# Fitting a minibinder to a UspA-like protein

Our target was a UspA-like universal stress protein from Natronococcus, possibly one domain of the full protein. The site centered on a β-strand near the end of its sequence, flanked by helices and loops.

Target sequence: MNERLLVPINDSDPARAALEDATELFDPGEIVLLHVLEMDELTHGAAGAAAGSLRDEREEEAEELFEDARQRIGDEVSVETILKTGQPSTVIVEAADSGDIDHIVMGSHGRSGISGLLVGSVAKNVIESSPVSVTISRP

Starting minibinder, 81 residues: MEIIELDAKNRDVLMEVSYGGRAIIAFLNKKEAKKFIKNLIKKKKEDPEGFSVEMVYKAKGGKEFTAEDVKDLEELLKILE

Co-folded model of the target and the binder:
Amino acid sequence: MNERLLVPINDSDPARAALEDATELFDPGEIVLLHVLEMDELTHGAAGAAAGSLRDEREEEAEELFEDARQRIGDEVSVETILKTGQPSTVIVEAADSGDIDHIVMGSHGRSGISGLLVGSVAKNVIESSPVSVTISRP
Amino acid sequence: MEIIELDAKNRDVLMEVSYGGRAIIAFLNKKEAKKFIKNLIKKKKEDPEGFSVEMVYKAKGGKEFTAEDVKDLEELLKILE
């Protein structure tokens, strides 16, 4: 009931599944929503004024993601939002380490199977590096 | 896509959980595992026919335990205590 969950979000089915599982299975007291802007999306393919416009656009998209997520979470849970730039798994692990986070709930496409868990590289790196419990949601 | 072994070297507990048409994999410490299992028991008691759960539990260095009903989940809580 008083847990503080870190939930990385973006506009994807796995991220939406993670938010749903965070609210339905964990009974959190607080959810910290994190969106990561990757450097490649901001600058690598663009220069000068075009790079500035892309960053503004991505920041506006992030605010829409946060607002949509707040509506899905509802009023019973305290919500904090964090927007960061960097490598996704690094940003996620650092946020968990510094923010009094009890648990990371994040999405990944993939499956569990006979020989192990098949997940995306971001999820794999978070599982291997996280200082706290990690749950992987699949849509 | 990358494969991760289900043996959680950096965690005390690994759970694979299927519930209500969803599936998760949780890498937990013991305290969080107990809390999670208690929530599963609550949901199963509230909706025995609608909330379907299947869980495989692995303790760090321990044996696998499969749980499907409230009795199994309650036994798992005893093991964790």

Every structure and every change in binding came from computation, with nothing measured. A script chose the binder mutations, and each mutant was compared with the baseline, the best design up to that point.

## 1. Positions 11, 26 and 27

Arg11Ala, Ala26Tyr and Phe27Tyr together were disfavored by the calculation. The binder's Arg11 had hydrogen-bonded to the backbone of target Ile127, Ser130 and Val132, all beyond alanine's reach. Binder Tyr26 added contact with target Phe26, Tyr27 traded target Leu117 for Ile136, and the pose shifted. The missing hydrogen bonds were a plausible cost, though no mutation was isolated.

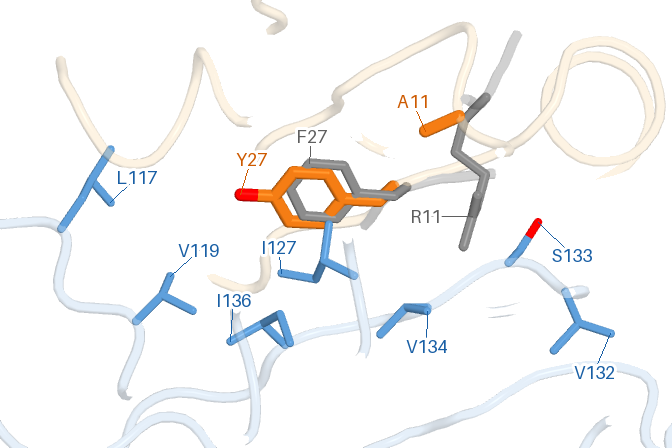
Phe27Tyr and Arg11Ala near target Leu117, Ile127, Val132 and Ile136, with old side chains gray, new ones orange and target residues blue. These views use one predicted model apiece and draw its polar contacts as dashes; the description keeps to bonds found in a majority of the models.

## 2. Positions 2, 4 and 27

Glu2Lys, Ile4Ser and Phe27Tyr left the prediction about level. Binder position 2 lost its salt bridge to target Lys124, and position 4 its hydrophobic contacts, while Tyr27 stayed against target Ile127. Binder Ile3 took over a backbone hydrogen bond to target Leu117, suggesting an adaptable N-terminus. We kept the starting design.

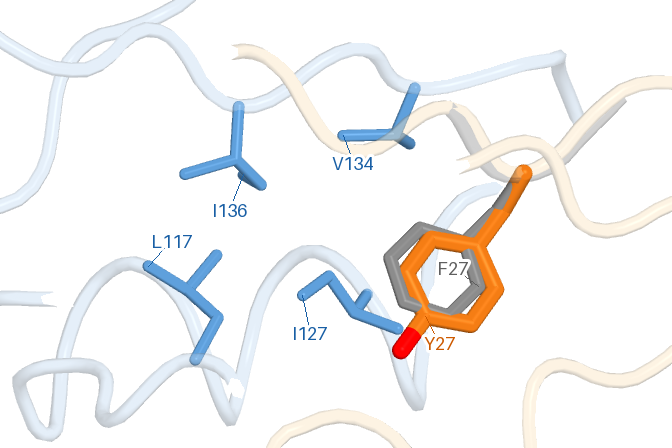
Phe27Tyr with target Leu117, Ile127, Val134 and Ile136.

## 3. Position 4

The calculation favored Ile4Phe, which became the baseline. Isoleucine had rested against target Leu117, Val119, Lys124 and Ile127, yet phenylalanine found no lasting partner. Instead, binder Leu6 settled against target Lys124 and Ile127, and binder Arg11 against target Val132. The benefit was therefore probably indirect.

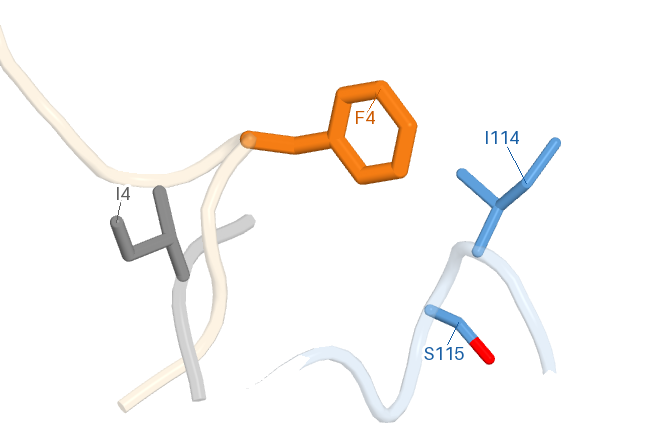
Ile4Phe near target Ile114 and Ser115, with the old binder superimposed on the new pose.

## 4. Position 26

Ala26Leu made no appreciable difference to the calculation and was set aside. Alanine had only grazed the target strand, whereas leucine reached target Phe26 and Thr135. There was apparently room for a larger side chain, but no net reward.

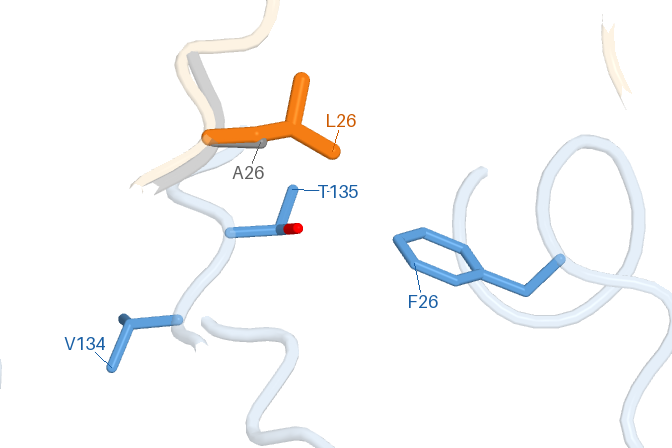
Ala26Leu with target Phe26, Val134 and Thr135.

## 5. Positions 2, 8 and 29

With Glu2Lys, Ala8Lys and Asn29Ser, the prediction again hardly moved, and the baseline stood. Binder position 2 let go of target Ser115, and Lys8 merely brushed target Glu128. Ser29 preserved the binder's hydrogen bond to target Ser133, which came from the backbone and so needed no particular side chain.

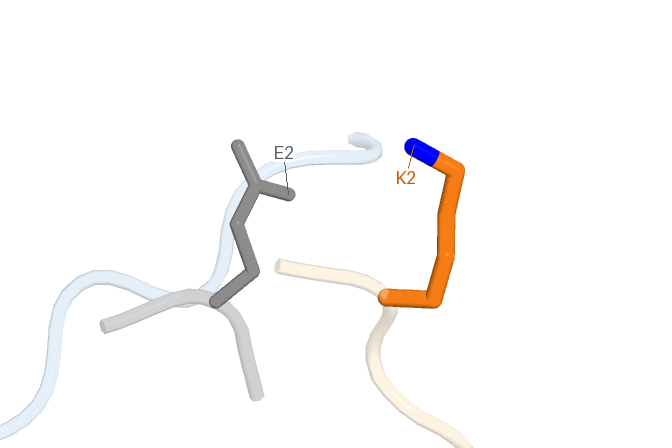
Glu2Lys, with the old binder superimposed on the new pose and no target residue near enough to show.

## 6. Positions 1, 6, 11 and 40

Met1Gln, Leu6Ala, Arg11Phe and Leu40Met were favored by the calculation, and all were carried forward. Binder positions 1 and 6 withdrew from the target, while Phe11 replaced arginine's hydrogen bonds with packing against target Ile127 and Ser133. The flexible Met40 made fuller contact with target Leu25.

Nearby, binder Asp7 gained a salt bridge to target Lys124, and binder Asn10 a hydrogen bond to the backbone of target Glu128. The credit could not be divided, but arginine was evidently replaceable.

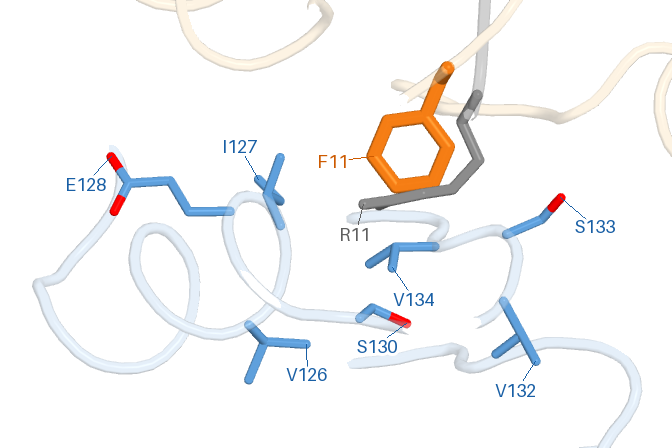
Arg11Phe with target Ile127, Ser130, Val132 and Ser133.

## 7. Position 27

Phe27Met was disfavored by the calculation. This binder strand residue kept its backbone hydrogen bond to target Val134 and its contact with Ile127, but lost Ile136. Binder Phe11 also came away from target Ile127. A broad ring probably supported this hydrophobic cluster better than a slender chain, consistent with tyrosine's tolerance in mutant 2.

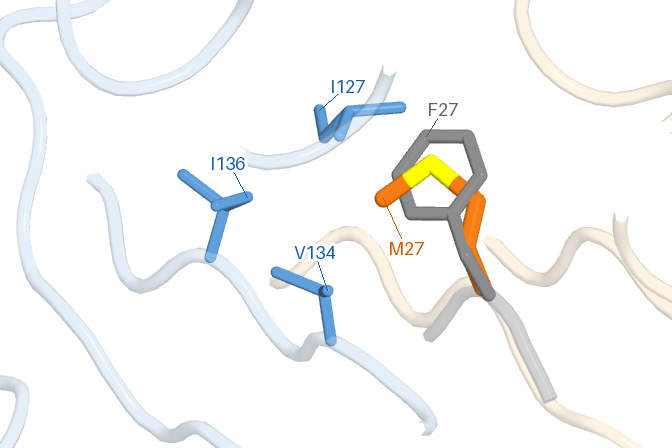
Phe27Met with target Ile127, Val134 and Ile136.

## 8. Positions 10, 19, 36 and 39

The calculation strongly disfavored the combination of Asn10Tyr, Tyr19Asn, Phe36Trp and Asn39Trp. Binder positions 10, 19 and 39 lost hydrogen bonds to target Glu128, Asp21 and Leu25, respectively. On the binder helix, Trp36 traded target Leu25 for His103, and Met40 also left that leucine. Two bulky tryptophans may have disturbed the helix's fit, although the loop mutations could have contributed.

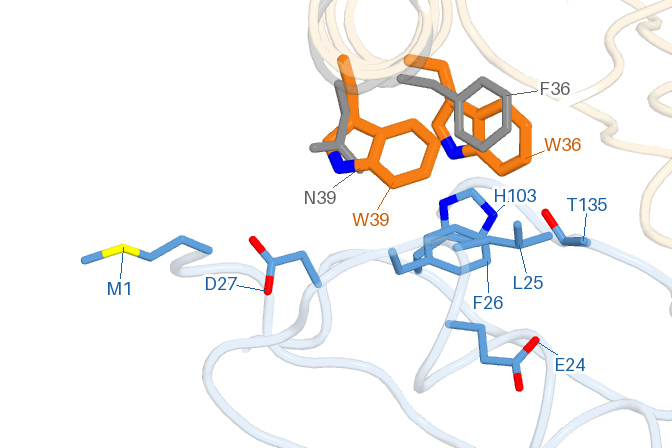
Phe36Trp and Asn39Trp with target Met1, Leu25, Phe26 and His103.

## 9. Position 10

On its own, Asn10Glu was disfavored by the calculation. The binder's hydrogen bond to the backbone of target Glu128 disappeared, and neighboring binder Phe11 lost target Ile127. Glutamate's side chain cannot donate a hydrogen bond as asparagine's can, and its charge may have been unwelcome near an acidic residue.

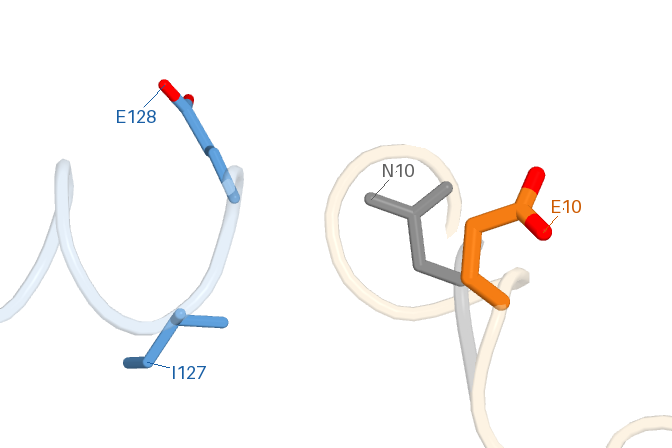
Asn10Glu with target Ile127 and Glu128.

## 10. Position 22

Arg22Leu was heavily disfavored by the calculation. Arginine, on the binder strand, had formed salt bridges with target Glu20 and Asp21. Leucine lay against target Glu20 and Glu24 with no charge to offer, and binder Tyr19 and Phe36 lost contacts too. A hydrophobic group probably suited this acidic patch poorly.

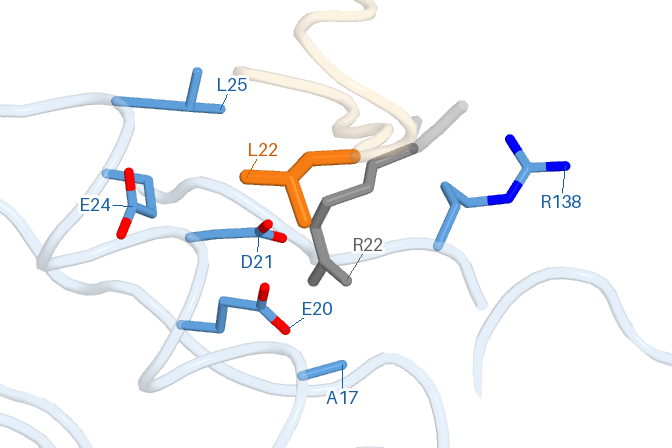
Arg22Leu with target Glu20, Asp21, Glu24 and Arg138.

## 11. Position 19

Tyr19Phe was neither favored nor disfavored, so tyrosine stayed. Removing the hydroxyl broke this binder loop's hydrogen bond to target Asp21, while the ring still lay against target Asp21 and Leu25. That bond appeared to contribute little.

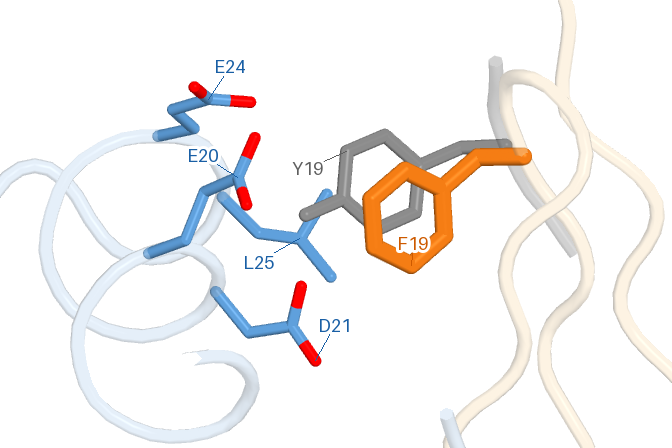
Tyr19Phe with target Asp21, Glu24 and Leu25.

## 12. Positions 1, 28 and 40

Gln1Met, Leu28Pro and Met40Leu came out roughly even in the calculation and were not kept. Binder position 1 remained free, Pro28 leaned on target Ser133, and Leu40 eased off target Leu25, which binder Val17 now touched. Binder Arg22 lost its salt bridges with no net penalty, so those bridges alone may not have explained mutant 10.

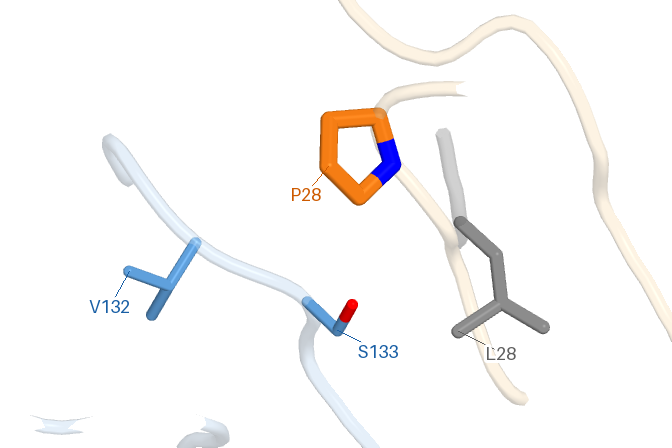
Leu28Pro near target Val132 and Ser133, with the old binder superimposed on the new pose.

## 13. Positions 11, 24 and 25

Phe11Tyr, Ile24Val and Ile25Val were favored by the calculation and gave us a new baseline. Binder Tyr11 packed against target Ile127 and Val134 and hydrogen-bonded to the Ile127 backbone, combining a ring with a polar tip.

The pose shifted, and the strand pairing slid by one residue. Binder Val24 gave up isoleucine's packing and took over the backbone bond to target Ile136 from position 25, which now rested on target Thr135. Binder Arg22 and Ala26 paired with the backbone of target Arg138 and Val134. The hydroxyl, the smaller side chains or both could have been responsible.

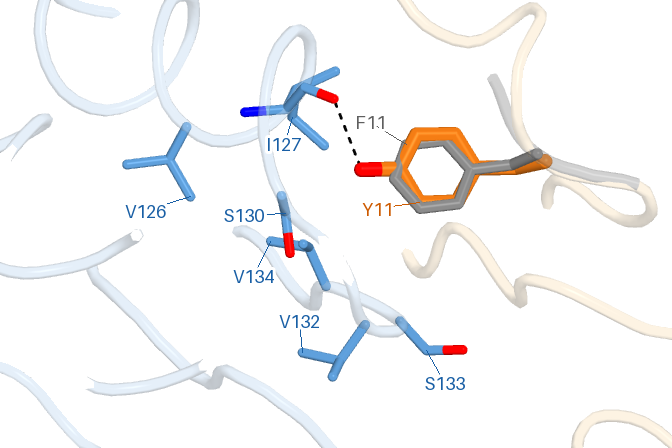
Phe11Tyr with target Ile127, Ser133 and Val134.

## 14. Position 24

The calculation came down hard against Val24Glu. Instead of pairing with target Ile136, the binder's glutamate lay against target Leu25, Ser137 and the similarly charged Asp21. The pose shifted, and the flanking backbone bonds to target Arg138 and Val134 went too. Charge repulsion and the loss of a good strand-forming residue were likely causes.

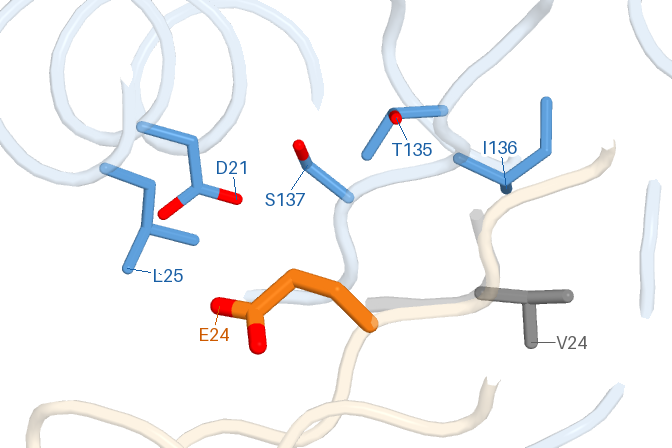
Val24Glu with target Asp21, Leu25, Ile136 and Ser137.

## 15. Positions 2, 21 and 36

Together, Glu2Ser, Gly21Glu and Phe36Trp were disfavored by the calculation. Binder positions 2 and 21 lost only faint contacts, and Trp36 kept phenylalanine's target partners, Met1, Leu25 and Phe26. However, the pose moved and backbone pairing with target Arg138 and Ile136 broke. Glycine's flexibility just before the binder strand may have mattered, as may the bulk of tryptophan.

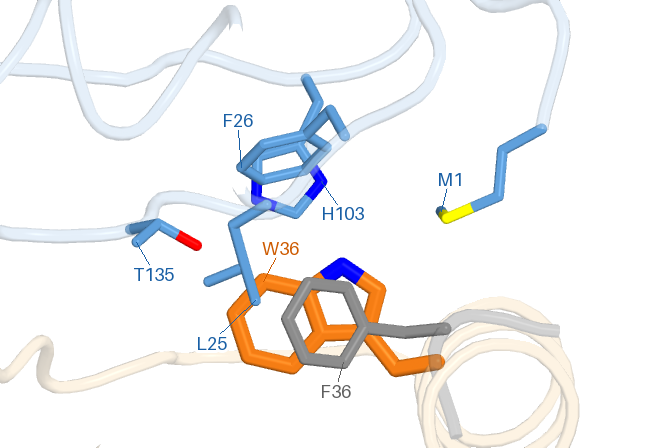
Phe36Trp with target Met1, Leu25 and Phe26.

## 16. Positions 2, 8, 21 and 36

The calculation disfavored Glu2Tyr, Ala8Trp, Gly21Asp and Phe36Val as a group. Binder Tyr2 gained contacts with target Leu118 and Lys124, while Trp8 and Asp21 found no partners. The smaller Val36 kept target Phe26 but lost Met1 and Leu25. The pose moved and the same strand bonds broke, a cost that the new N-terminal contacts apparently could not repay.

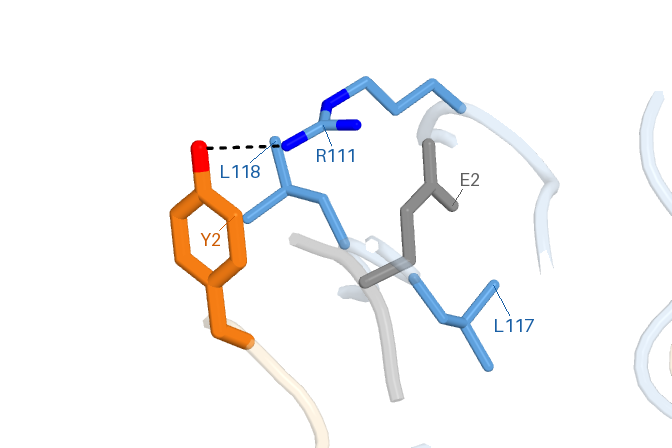
Glu2Tyr near target Arg111, Leu117 and Leu118, with the old binder superimposed on the new pose.

## 17. Positions 7, 11, 26 and 35

Asp7Asn, Tyr11Asp, Ala26Ile and Lys35Arg were disfavored by a wide margin in the calculation. Binder Asp11 lost all of tyrosine's contacts, and Asn7 moved from target Lys124 to Glu128. Binder Ile26 added packing on target Ile127, and Arg35 a salt bridge to target Glu3, but the pose shifted and the binder helix lost backbone anchors on target Glu24 and Leu25. Replacing the ring with a short acid was one plausible culprit.

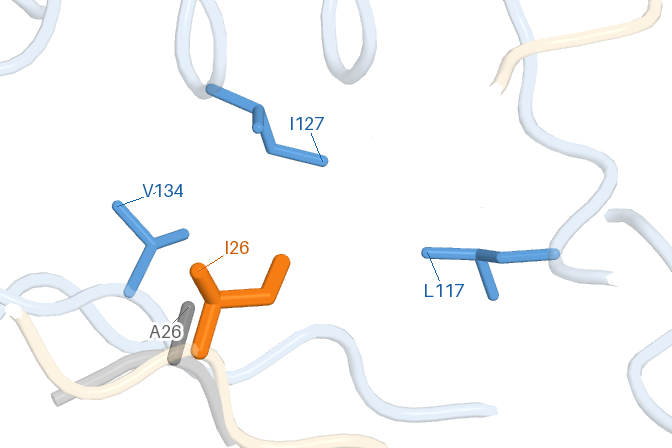
Ala26Ile with target Leu117, Ile127 and Val134.

## 18. Positions 3, 32 and 43

Ile3Phe, Glu32Leu and Lys43Ile were disfavored by the calculation. Binder position 3 left target Val119 and Ile136. On the binder helix, Leu32 could not keep the hydrogen bond to target Ser133, nor Ile43 the bond to the target Glu24 backbone or the salt bridge to Asp27. Hydrophobic side chains seemed poor substitutes at these polar edges, though neither was tested alone.

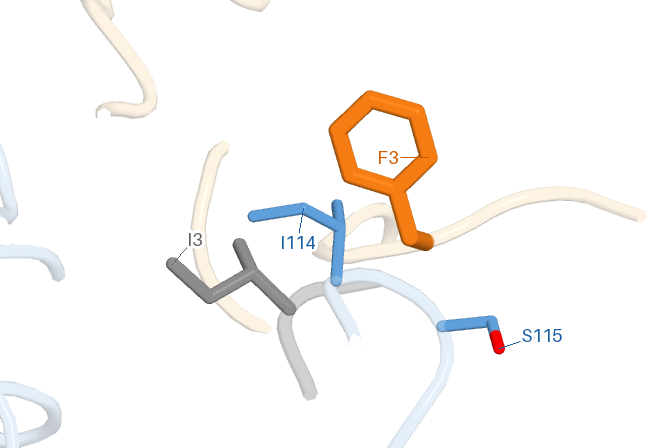
Ile3Phe near target Ile114 and Ser115, with the old binder superimposed on the new pose.

## 19. Positions 21, 25, 32 and 36

The calculation strongly disfavored Gly21Lys, Val25Ala, Glu32Met and Phe36Arg. Binder Lys21 found no partner, and Met32 swapped its hydrogen bond to target Ser133 for packing. Binder Arg36 gained a salt bridge to target Glu3 but lost Met1 and Leu25. Binder Ala25 left target Thr135 and paired with Ile136, and the baseline's strand register was lost, probably outweighing the new salt bridges.

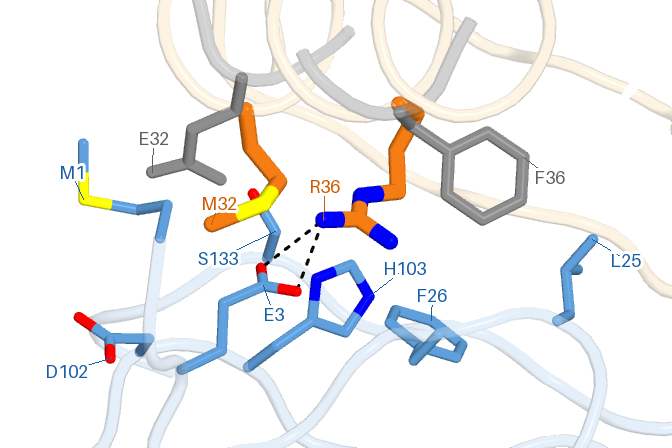
Phe36Arg and Glu32Met with target Glu3, Leu25, Phe26 and Ser133.

## What this target asked of a binder

Mutant 13 was the best overall, strongly favored over the start and with a confidently predicted interface. It carried Met1Gln, Ile4Phe, Leu6Ala, Arg11Tyr, Ile24Val, Ile25Val and Leu40Met.

Final binder: QEIFEADAKNYDVLMEVSYGGRAVVAFLNKKEAKKFIKNMIKKKKEDPEGFSVEMVYKAKGGKEFTAEDVKDLEELLKILE

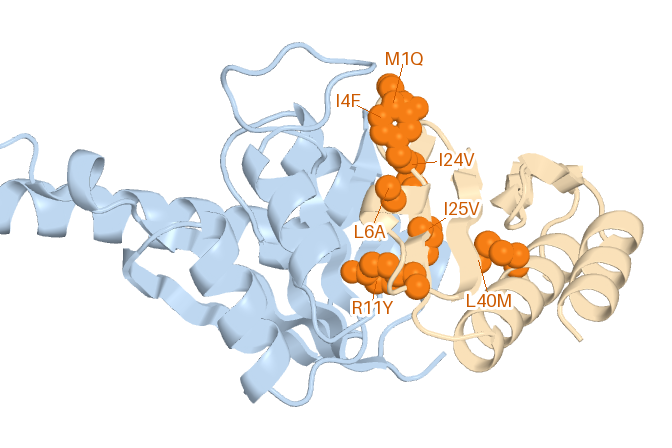
The final complex, with the target pale blue, the binder pale orange and side chains that differ from the start as orange spheres.

The predictions favored a strand pairing binder Arg22, Val24 and Ala26 with the backbone of target Arg138, Ile136 and Val134, with binder Val25 against target Thr135. They also favored an aromatic residue at binder position 11, beside target Ile127, and preferred phenylalanine to methionine at 27.

Around target Leu25, the favored design placed hydrophobic binder side chains: Tyr19, Phe36, Met40 and Phe51. Binder Glu32, Asn39 and Lys43 secured the polar rim. Every mutant that replaced binder Gly21 or Phe36 was disfavored, although always alongside other mutations.

The clearest things to avoid were leucine at binder position 22 and glutamate at 10 or 24, all near acidic target residues. Above all, the predictions favored preserving the strand pairing and the packing beside it over adding scattered salt bridges.